# Fitting a nanobody to a helix and a greasy loop

A loop rich in hydrophobic residues poses a double problem: its side chains favor burial, but its backbone gives up hydrogen bonds to water when covered. The site on this DUF3168 domain-containing protein from Pectobacterium combines such a loop with a short strand and one face of a helix.

The target sequence: MTETDIYPLISDLSGGNVYPYIIPLNAEGEPAISPPWVVFSFVSQPSADVLCGPAETTSSVQFDVYAKTIAQAREICAEVIAALSPLAPGNQMLTQGHDTESSLYRCTAELQFID

The starting nanobody: QVQLVESGGGLVQAGDSLRLSCAASGRTSEVILMAWFRQAPGKEREFVAAINWSIGITYYADSVRGRFTISKDNAKNTVNLRMNSLKSEDTAIYYCAAPDKQQIESLYDPEIYMYWGQGTQVTVSS

Backbone model:
């Protein structure tokens, strides 16, 4: 599983502000886009095959939604999960946080995919 | 092993356009990101633009946003940088680069890039 399996399903969410790993930054190293946005990253993706043929691959993908309110962050996070339902994800974990420096709320979903 | 070769540099006037190309060869199926950096005399290499190879998402330095466009041609394994409205400040050696790793959260940092081209000179006169 790669970005090409994930991005087309979620690319329109959060007003189109969906990026792999890193958002655009300005010269000061600060976000060059306005919230809300979604960042997704592959957290673990085993690459080794078994001796007697191809093995199933488990990919863990983390989706971080940033927004000005926790309600908006949660809403977009739910939209991400719903949009990914065709991939039949398992082992869902949700967490929330707030970054006082940026004043943004975060909702994080970690989903597992078997490919 | 990935080899990168830049072309398209030259001497132009301020306000002109120029197109750079970066041809990739070797184990290109493992390339996830291609980037352009530039280095003016006496300065460190600075990030110009990058493109995610598989999904085509692009990133730009503030100094070039709106003037430069990065694109890819999968059939030719090339990445292009179209530079419009060139300024004297754009004078530099331009390098094409690719990382060895999947971790692209530091794509602005030249230290994550394993493969580099030889560079192509762009000179913008007023």
């Amino acid at each position: 599983m790669t970005e090409t399996d994930i991005y087309p399903l979620i690319s329109d969410l959060s007003g189109g502000n969906v990026y792999p790993y890193i958002i655009p930054l300005n010269a000061e190293g600060e976000p060059a886009i306005s919230p809300p946005w979604v960042v997704f990253s592959f957290v673990s993706q085993p690459s080794a095959d078994v001796l007697c043929g191809p093995a199933e691959t488990t990919s863990s993908v983390q989706f971080d939604v940033y927004a000005k309110t926790i309600a908006q962050a949660r809403e977009i996070c739910a939209e991400v999960i719903a949009a990914l339902s065709p991939l039949a994800p398992g082992n869902q974990m949700l967490t929330q946080g707030h970054d006082t420096e940026s004043s943004l709320y975060r909702c994080t979903a970690e989903l597992q995919f078997i490919d | 092993q990935v080899q990168l070769v830049e072309s398209g540099g030259g001497l132009v006037q301020a306000g002109d356009s120029l197109r750079l190309s970066c041809a990739a060869s070797g184990r290109t199926s493992e390339v996830i990101l291609m980037a352009w950096f530039r280095q003016a005399p006496g300065k460190e290499r600075e990030f110009v633009a990058a493109i995610n190879w598989s999904i085509g998402i692009t990133y730009y330095a503030d100094s070039v946003r709106g003037r430069f466009t990065i694109s890819k041609d999968n059939a030719k394994n090339t990445v292009n940088l179209r530079m419009n409205s060139l300024k004297s400040e754009d004078t530099a050696i331009y390098y094409c680069a690719a990382p060895d790793k999947q971790q692209i959260e530091s794509l602005y940092d030249p230290e994550i890039y394993m493969y580099w081209g030889q560079g192509t000179q762009v000179t913008v006169s007023s």

All structures and binding effects here are computed, with nothing measured in the lab. Numbering runs sequentially along each chain rather than following an antibody scheme.

Initially, the binder's Ile55 and Ile57, in CDR2, lie against target Tyr7 and Pro20. Binder Tyr59 and the CDR3 residues Ile104, Leu107 and Tyr108 line the target loop from Tyr21 to Leu25. Each mutant is built on, and compared with, the best design so far: the template.

## The strand and the loop

I57F is predicted to impair binding severely. Binder Ile57 nestles against target Tyr7, Tyr19 and Pro20, but with phenylalanine there the nanobody cannot be placed reliably. The ring may be too bulky for this arrangement.

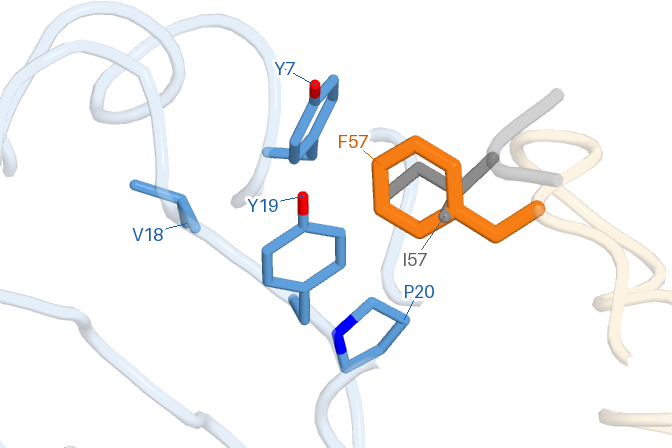
I57F beside target Tyr7, Tyr19 and Pro20, with the old side chain gray, the new one orange and target residues blue. Dashes in these pictures mark polar contacts in a single prediction; the text follows the consensus of the predictions, so the two can differ.

Y108R is expected to hurt. Binder Tyr108 covers target Ile22 and Leu25 and hydrogen-bonds to the Leu25 backbone. The mutant has no dependable bound structure, though a charge plausibly suits these greasy neighbors poorly.

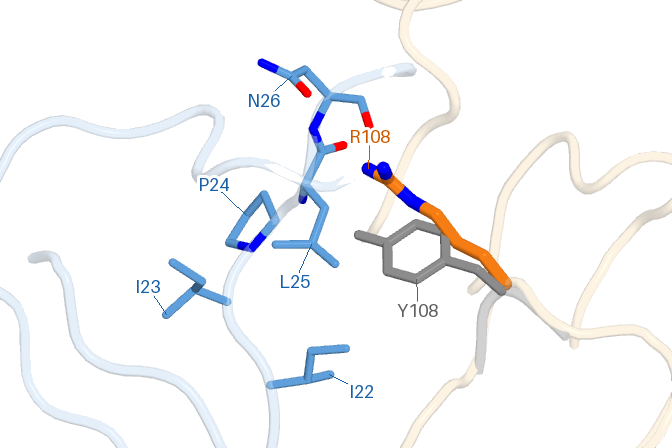
Y108R laid onto the template's pose, with target residues Ile22 to Asn26.

Y108I makes a far poorer predicted binder, again of uncertain placement. Isoleucine lacks the ring and hydroxyl that tyrosine offers target Ile22 and Leu25, and hydrophobicity alone seems no substitute.

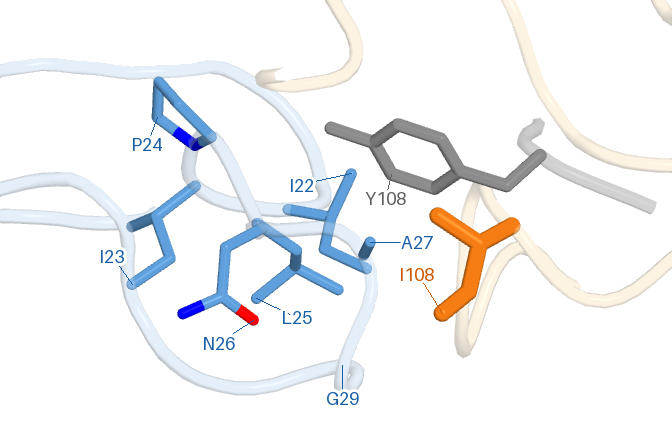
Y108I near target Ile22, Leu25 and Ala27.

N52I/I57F/L107Y is predicted to improve binding and becomes the template. Where binder Asn52 only grazes target Pro20, Ile52 rests on Tyr21. Phe57 keeps the partners of Ile57, while Tyr107 retains target Ile22 and adds both packing and a backbone hydrogen bond at Leu25.

The nanobody also shifts. Its Ile32 meets target Tyr21, its Ser54 hydrogen-bonds to Glu3, and its Tyr108 reaches Asn26. In exchange, binder Tyr59 leaves target Tyr19, and binder Asp62 releases Asn26 and Ala27. The shift may explain why Phe57 is now tolerated, but no single mutation can take the credit.

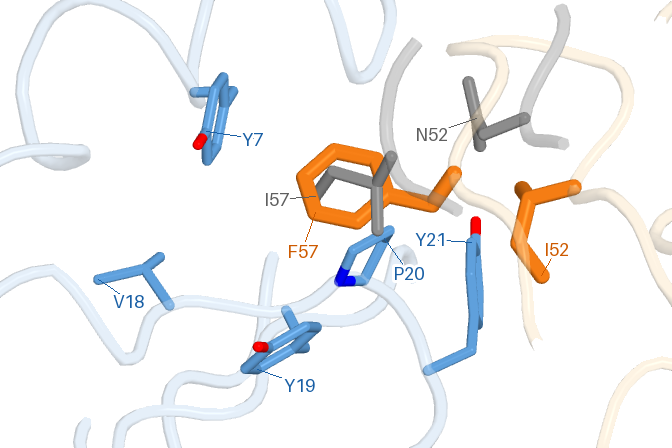
I57F and N52I with target Tyr7, Tyr19, Pro20 and Tyr21.

## The rim and the helix

E105K is predicted to boost binding and is carried forward. Contacts do not explain this: binder Glu105 skims target Ile22 and Leu25, Lys105 skims only Ile22, and binder Tyr59 loses Ile23. The reversed charge might suit the target's nearby Glu101.

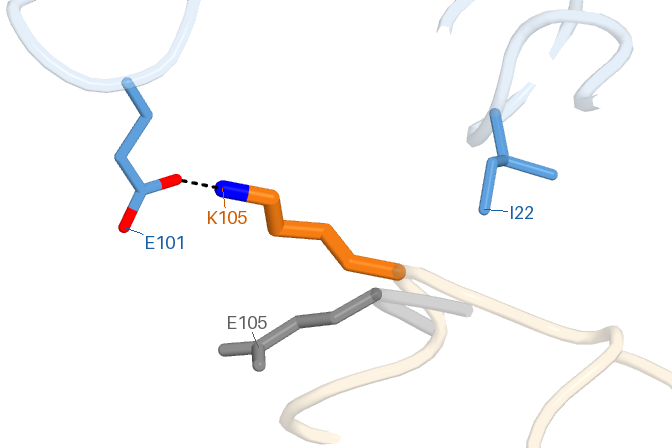
E105K with target Ile22 and Glu101.

I55L is predicted to diminish binding. Both isomers touch target Glu3, Thr4, Tyr7 and Pro20, but binder Ile52 now loses Tyr21 as binder Ser54 settles against Glu3. Moving the side chain's branch point may alter how CDR2 sits.

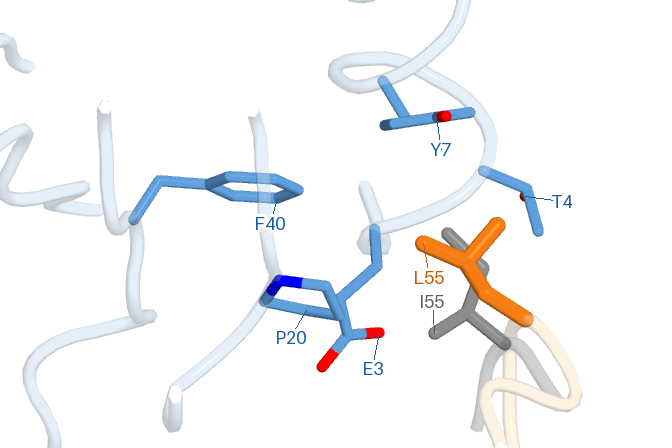
I55L among target Glu3, Thr4, Tyr7 and Pro20.

## Around target Leu25 and Ile22

Y108L is expected to help, and it joins the template. By now binder Tyr108 lies against target Leu25, Ala27 and Gly29. Leucine keeps only Leu25, yet binder Ile52 gains target Ile22, and binder Tyr59 recovers Tyr19 and Ile23. A smaller residue here perhaps lets CDR2 seat more closely.

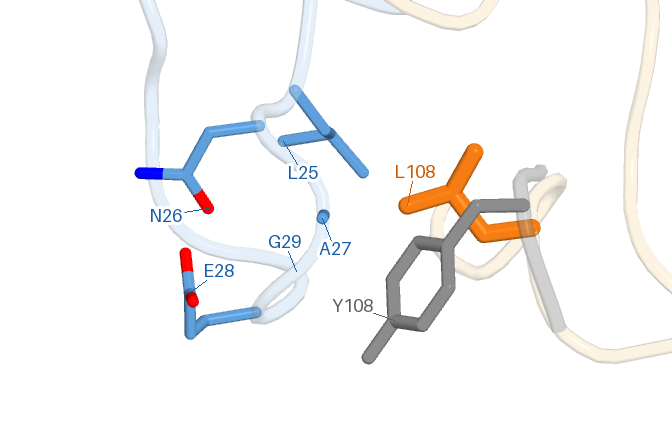
Y108L beside target residues Leu25 to Gly29.

L33G/S54A/K105R is a much poorer predicted binder. Glycine removes binder Leu33's contact with target Ile22, and alanine cannot make Ser54's hydrogen bond to target Glu3. Arg105, like the lysine, stays peripheral. The contacts just gained by binder Ile52 and Tyr59 also disappear. Either truncation could be costly, but the three effects cannot be separated.

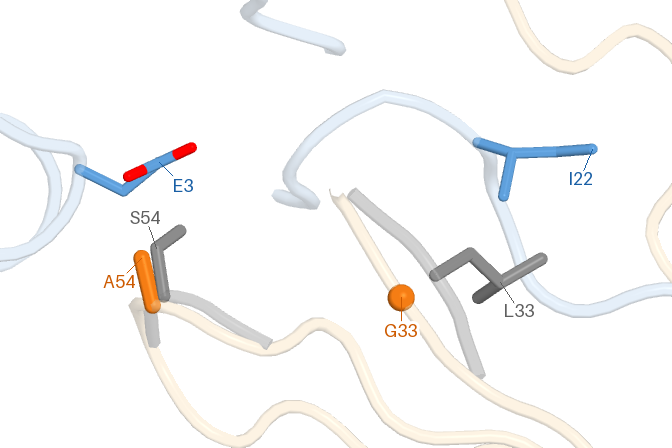
S54A and L33G with target Glu3 and Ile22.

L108V is predicted to impair binding. Valine merely brushes target Leu25, which leucine packs against. Although binder Tyr107 picks up target Pro24, binder Ile52 and Tyr59 both lose Ile22, and Tyr59 also loses Tyr19. Together with Y108I on the earlier template, this suggests that position 108 dislikes branching next to the backbone.

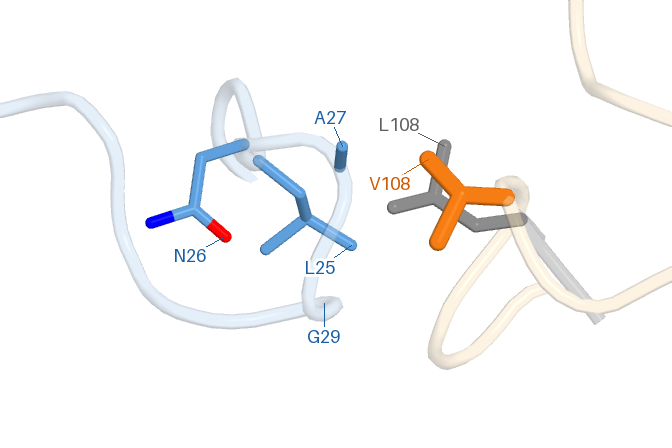
L108V near target Leu25, Asn26, Ala27 and Gly29.

## Along the loop's backbone

Y59F is expected to hurt badly. Binder Tyr59 spans target Tyr19, Ile22, Ile23 and Pro24 and hydrogen-bonds to the Ile22 backbone. Phenylalanine keeps only the packing on Ile22 and Pro24. Binder Ile52 also loses Ile22, and binder Tyr107 loses a bond it makes in the template to the Ile23 backbone. One hydroxyl apparently helps align several neighbors.

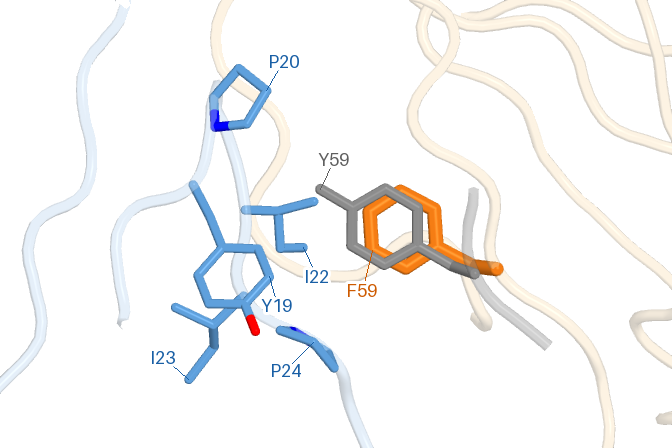
Y59F with target Tyr19, Ile22, Ile23 and Pro24.

Y107H is predicted to diminish binding sharply. Histidine still covers target Ile22 and Leu25, but the tyrosine's hydrogen bonds to the Ile23 and Leu25 backbone vanish, and binder Ile52 and Tyr59 shed contacts. The shorter side chain probably cannot carry a polar group far enough.

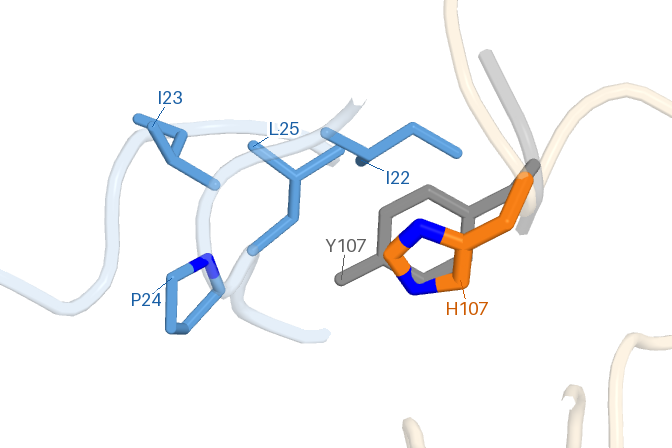
Y107H against target residues Ile22 to Leu25.

S54T/F57P/Y107K gives a far poorer predicted binder. It alters the template's link to target Glu3, its ring against Tyr7, Tyr19 and Pro20, and its bonds to the loop backbone all at once. No trustworthy complex emerges, so the cause stays open.

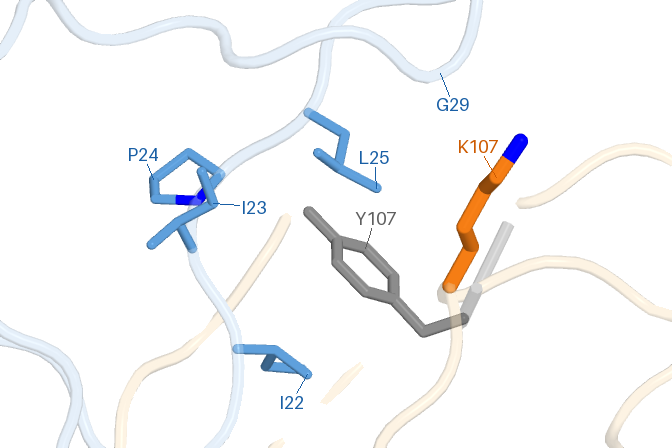
Y107K laid onto the template's pose, with target Ile22 to Leu25 and Gly29.

## Around target Pro20

I55Y is predicted to impair binding greatly. Tyrosine keeps the target helix residues Glu3, Thr4 and Tyr7 but gives up Pro20, while binder Tyr59 slips off Tyr19 and Ile23. Given the leucine result too, this niche seems to prefer isoleucine's compact shape.

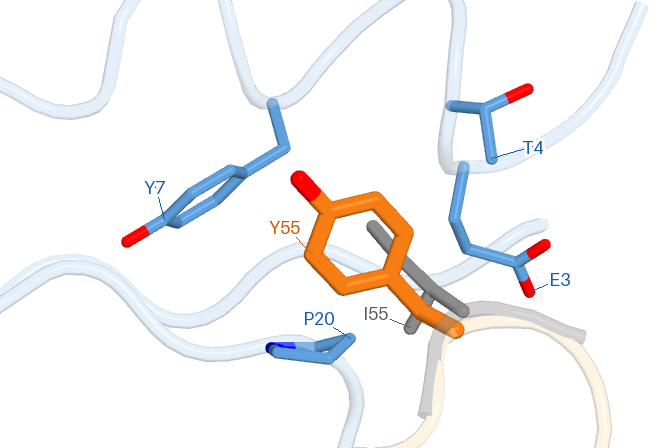
I55Y among target Glu3, Thr4, Tyr7 and Pro20.

I52V is expected to leave binding about the same, and the template keeps Ile52. Valine holds target Pro20 and Tyr21 without reaching Ile22, which suggests that this last contact matters little by itself.

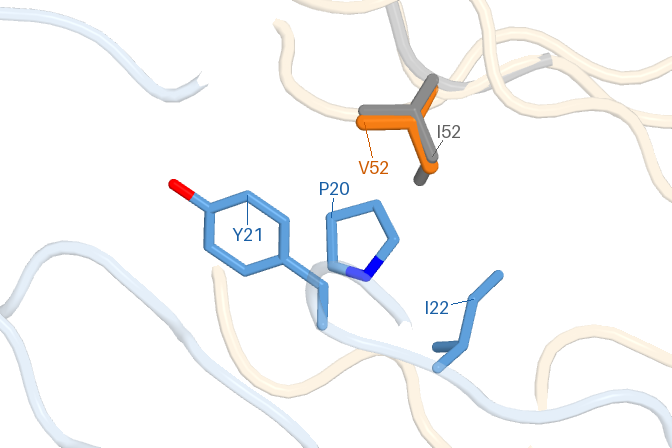
I52V beside target Pro20, Tyr21 and Ile22.

I52G/I55L/Y107F is expected to hurt a great deal, and its bound position is unresolved. Chemically, it deletes the side chain covering target Pro20 to Ile22, repeats the unfavorable leucine at the helix, and removes the hydroxyl facing the loop backbone. Each may contribute.

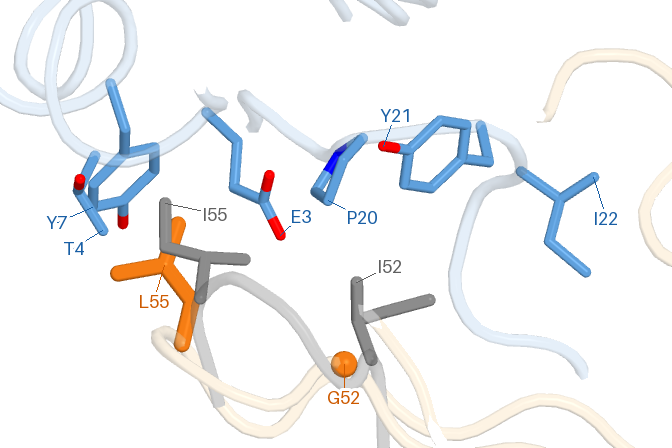
I55L and I52G with target Glu3, Tyr7, Pro20 and Tyr21.

## CDR3 and its neighbors

S54Q/K105L/Y107L is predicted to diminish binding steeply. It replaces the serine bonded to target Glu3, the positive charge at the rim, and the tyrosine bonded to target Ile23 and Leu25. Without a reliable model of the complex, the damage cannot be apportioned.

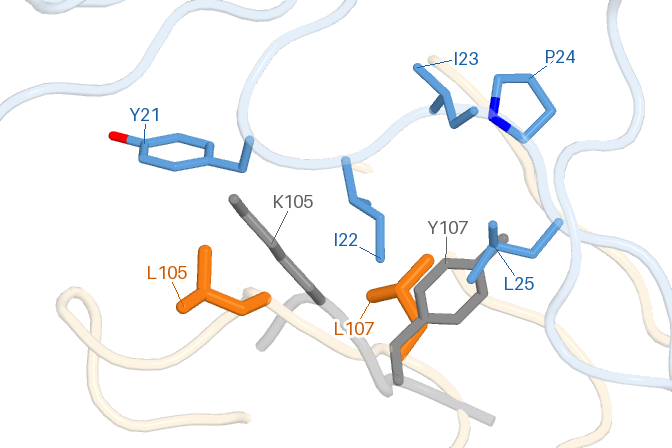
Y107L and K105L along target residues Tyr21 to Leu25.

L33M/D100T/I104L is a poorer predicted binder. Binder Met33 only glances off target Ile22, where Leu33 rests. Position 100 makes no lasting contact either way, and Leu104 keeps Ile104's partners, target Tyr21 and Ile22. Binder Ile52 loses Ile22, and Tyr107 loses its bond to target Ile23. A looser fit around the loop is plausible, though no one mutation can be blamed.

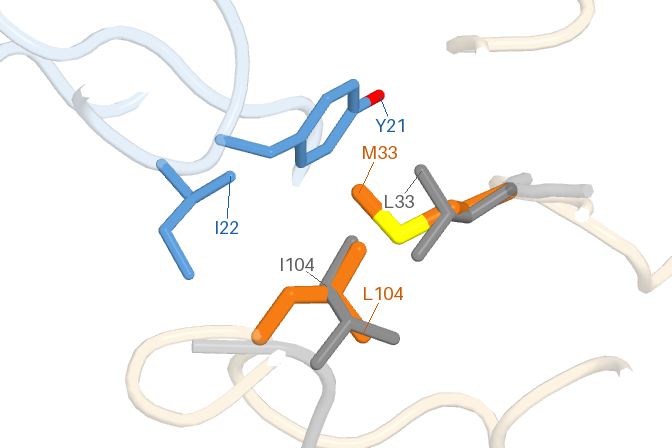
I104L and L33M beside target Tyr21 and Ile22.

## The whole interface

The best design carries N52I/I57F/E105K/L107Y/Y108L. It is a far better predicted binder than the starting nanobody, and its interface is modelled with confidence.

Its sequence: QVQLVESGGGLVQAGDSLRLSCAASGRTSEVILMAWFRQAPGKEREFVAAIIWSIGFTYYADSVRGRFTISKDNAKNTVNLRMNSLKSEDTAIYYCAAPDKQQIKSYLDPEIYMYWGQGTQVTVSS

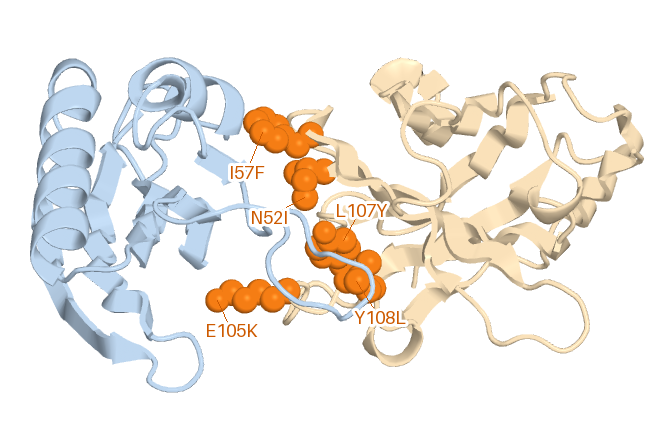
The final complex, with the target pale blue, the binder pale orange and side chains that differ from the start as orange spheres.

The predictions favor tyrosines at binder positions 59 and 107, whose rings cover the target's greasy loop while their hydroxyls bond to its backbone. Around them, the preferred design buries target Pro20, Tyr21 and Ile22 under binder Ile32, Leu33, Ile104 and either isoleucine or valine at 52. At the helix, it has isoleucine at 55 and a serine at 54 that bonds to target Glu3. Leucine is favored at 108, against target Leu25, and lysine over glutamate at 105. Phe57 fits against target Tyr7 and Tyr19, but is supported only in company with Ile52 and Tyr107.

The changes to avoid are those that break the tyrosines' backbone hydrogen bonds, put leucine or a large ring at 55, or put arginine, isoleucine or valine at 108. By these predictions, the target wants closely fitted hydrophobic cover, with a polar partner for the loop backbone it buries.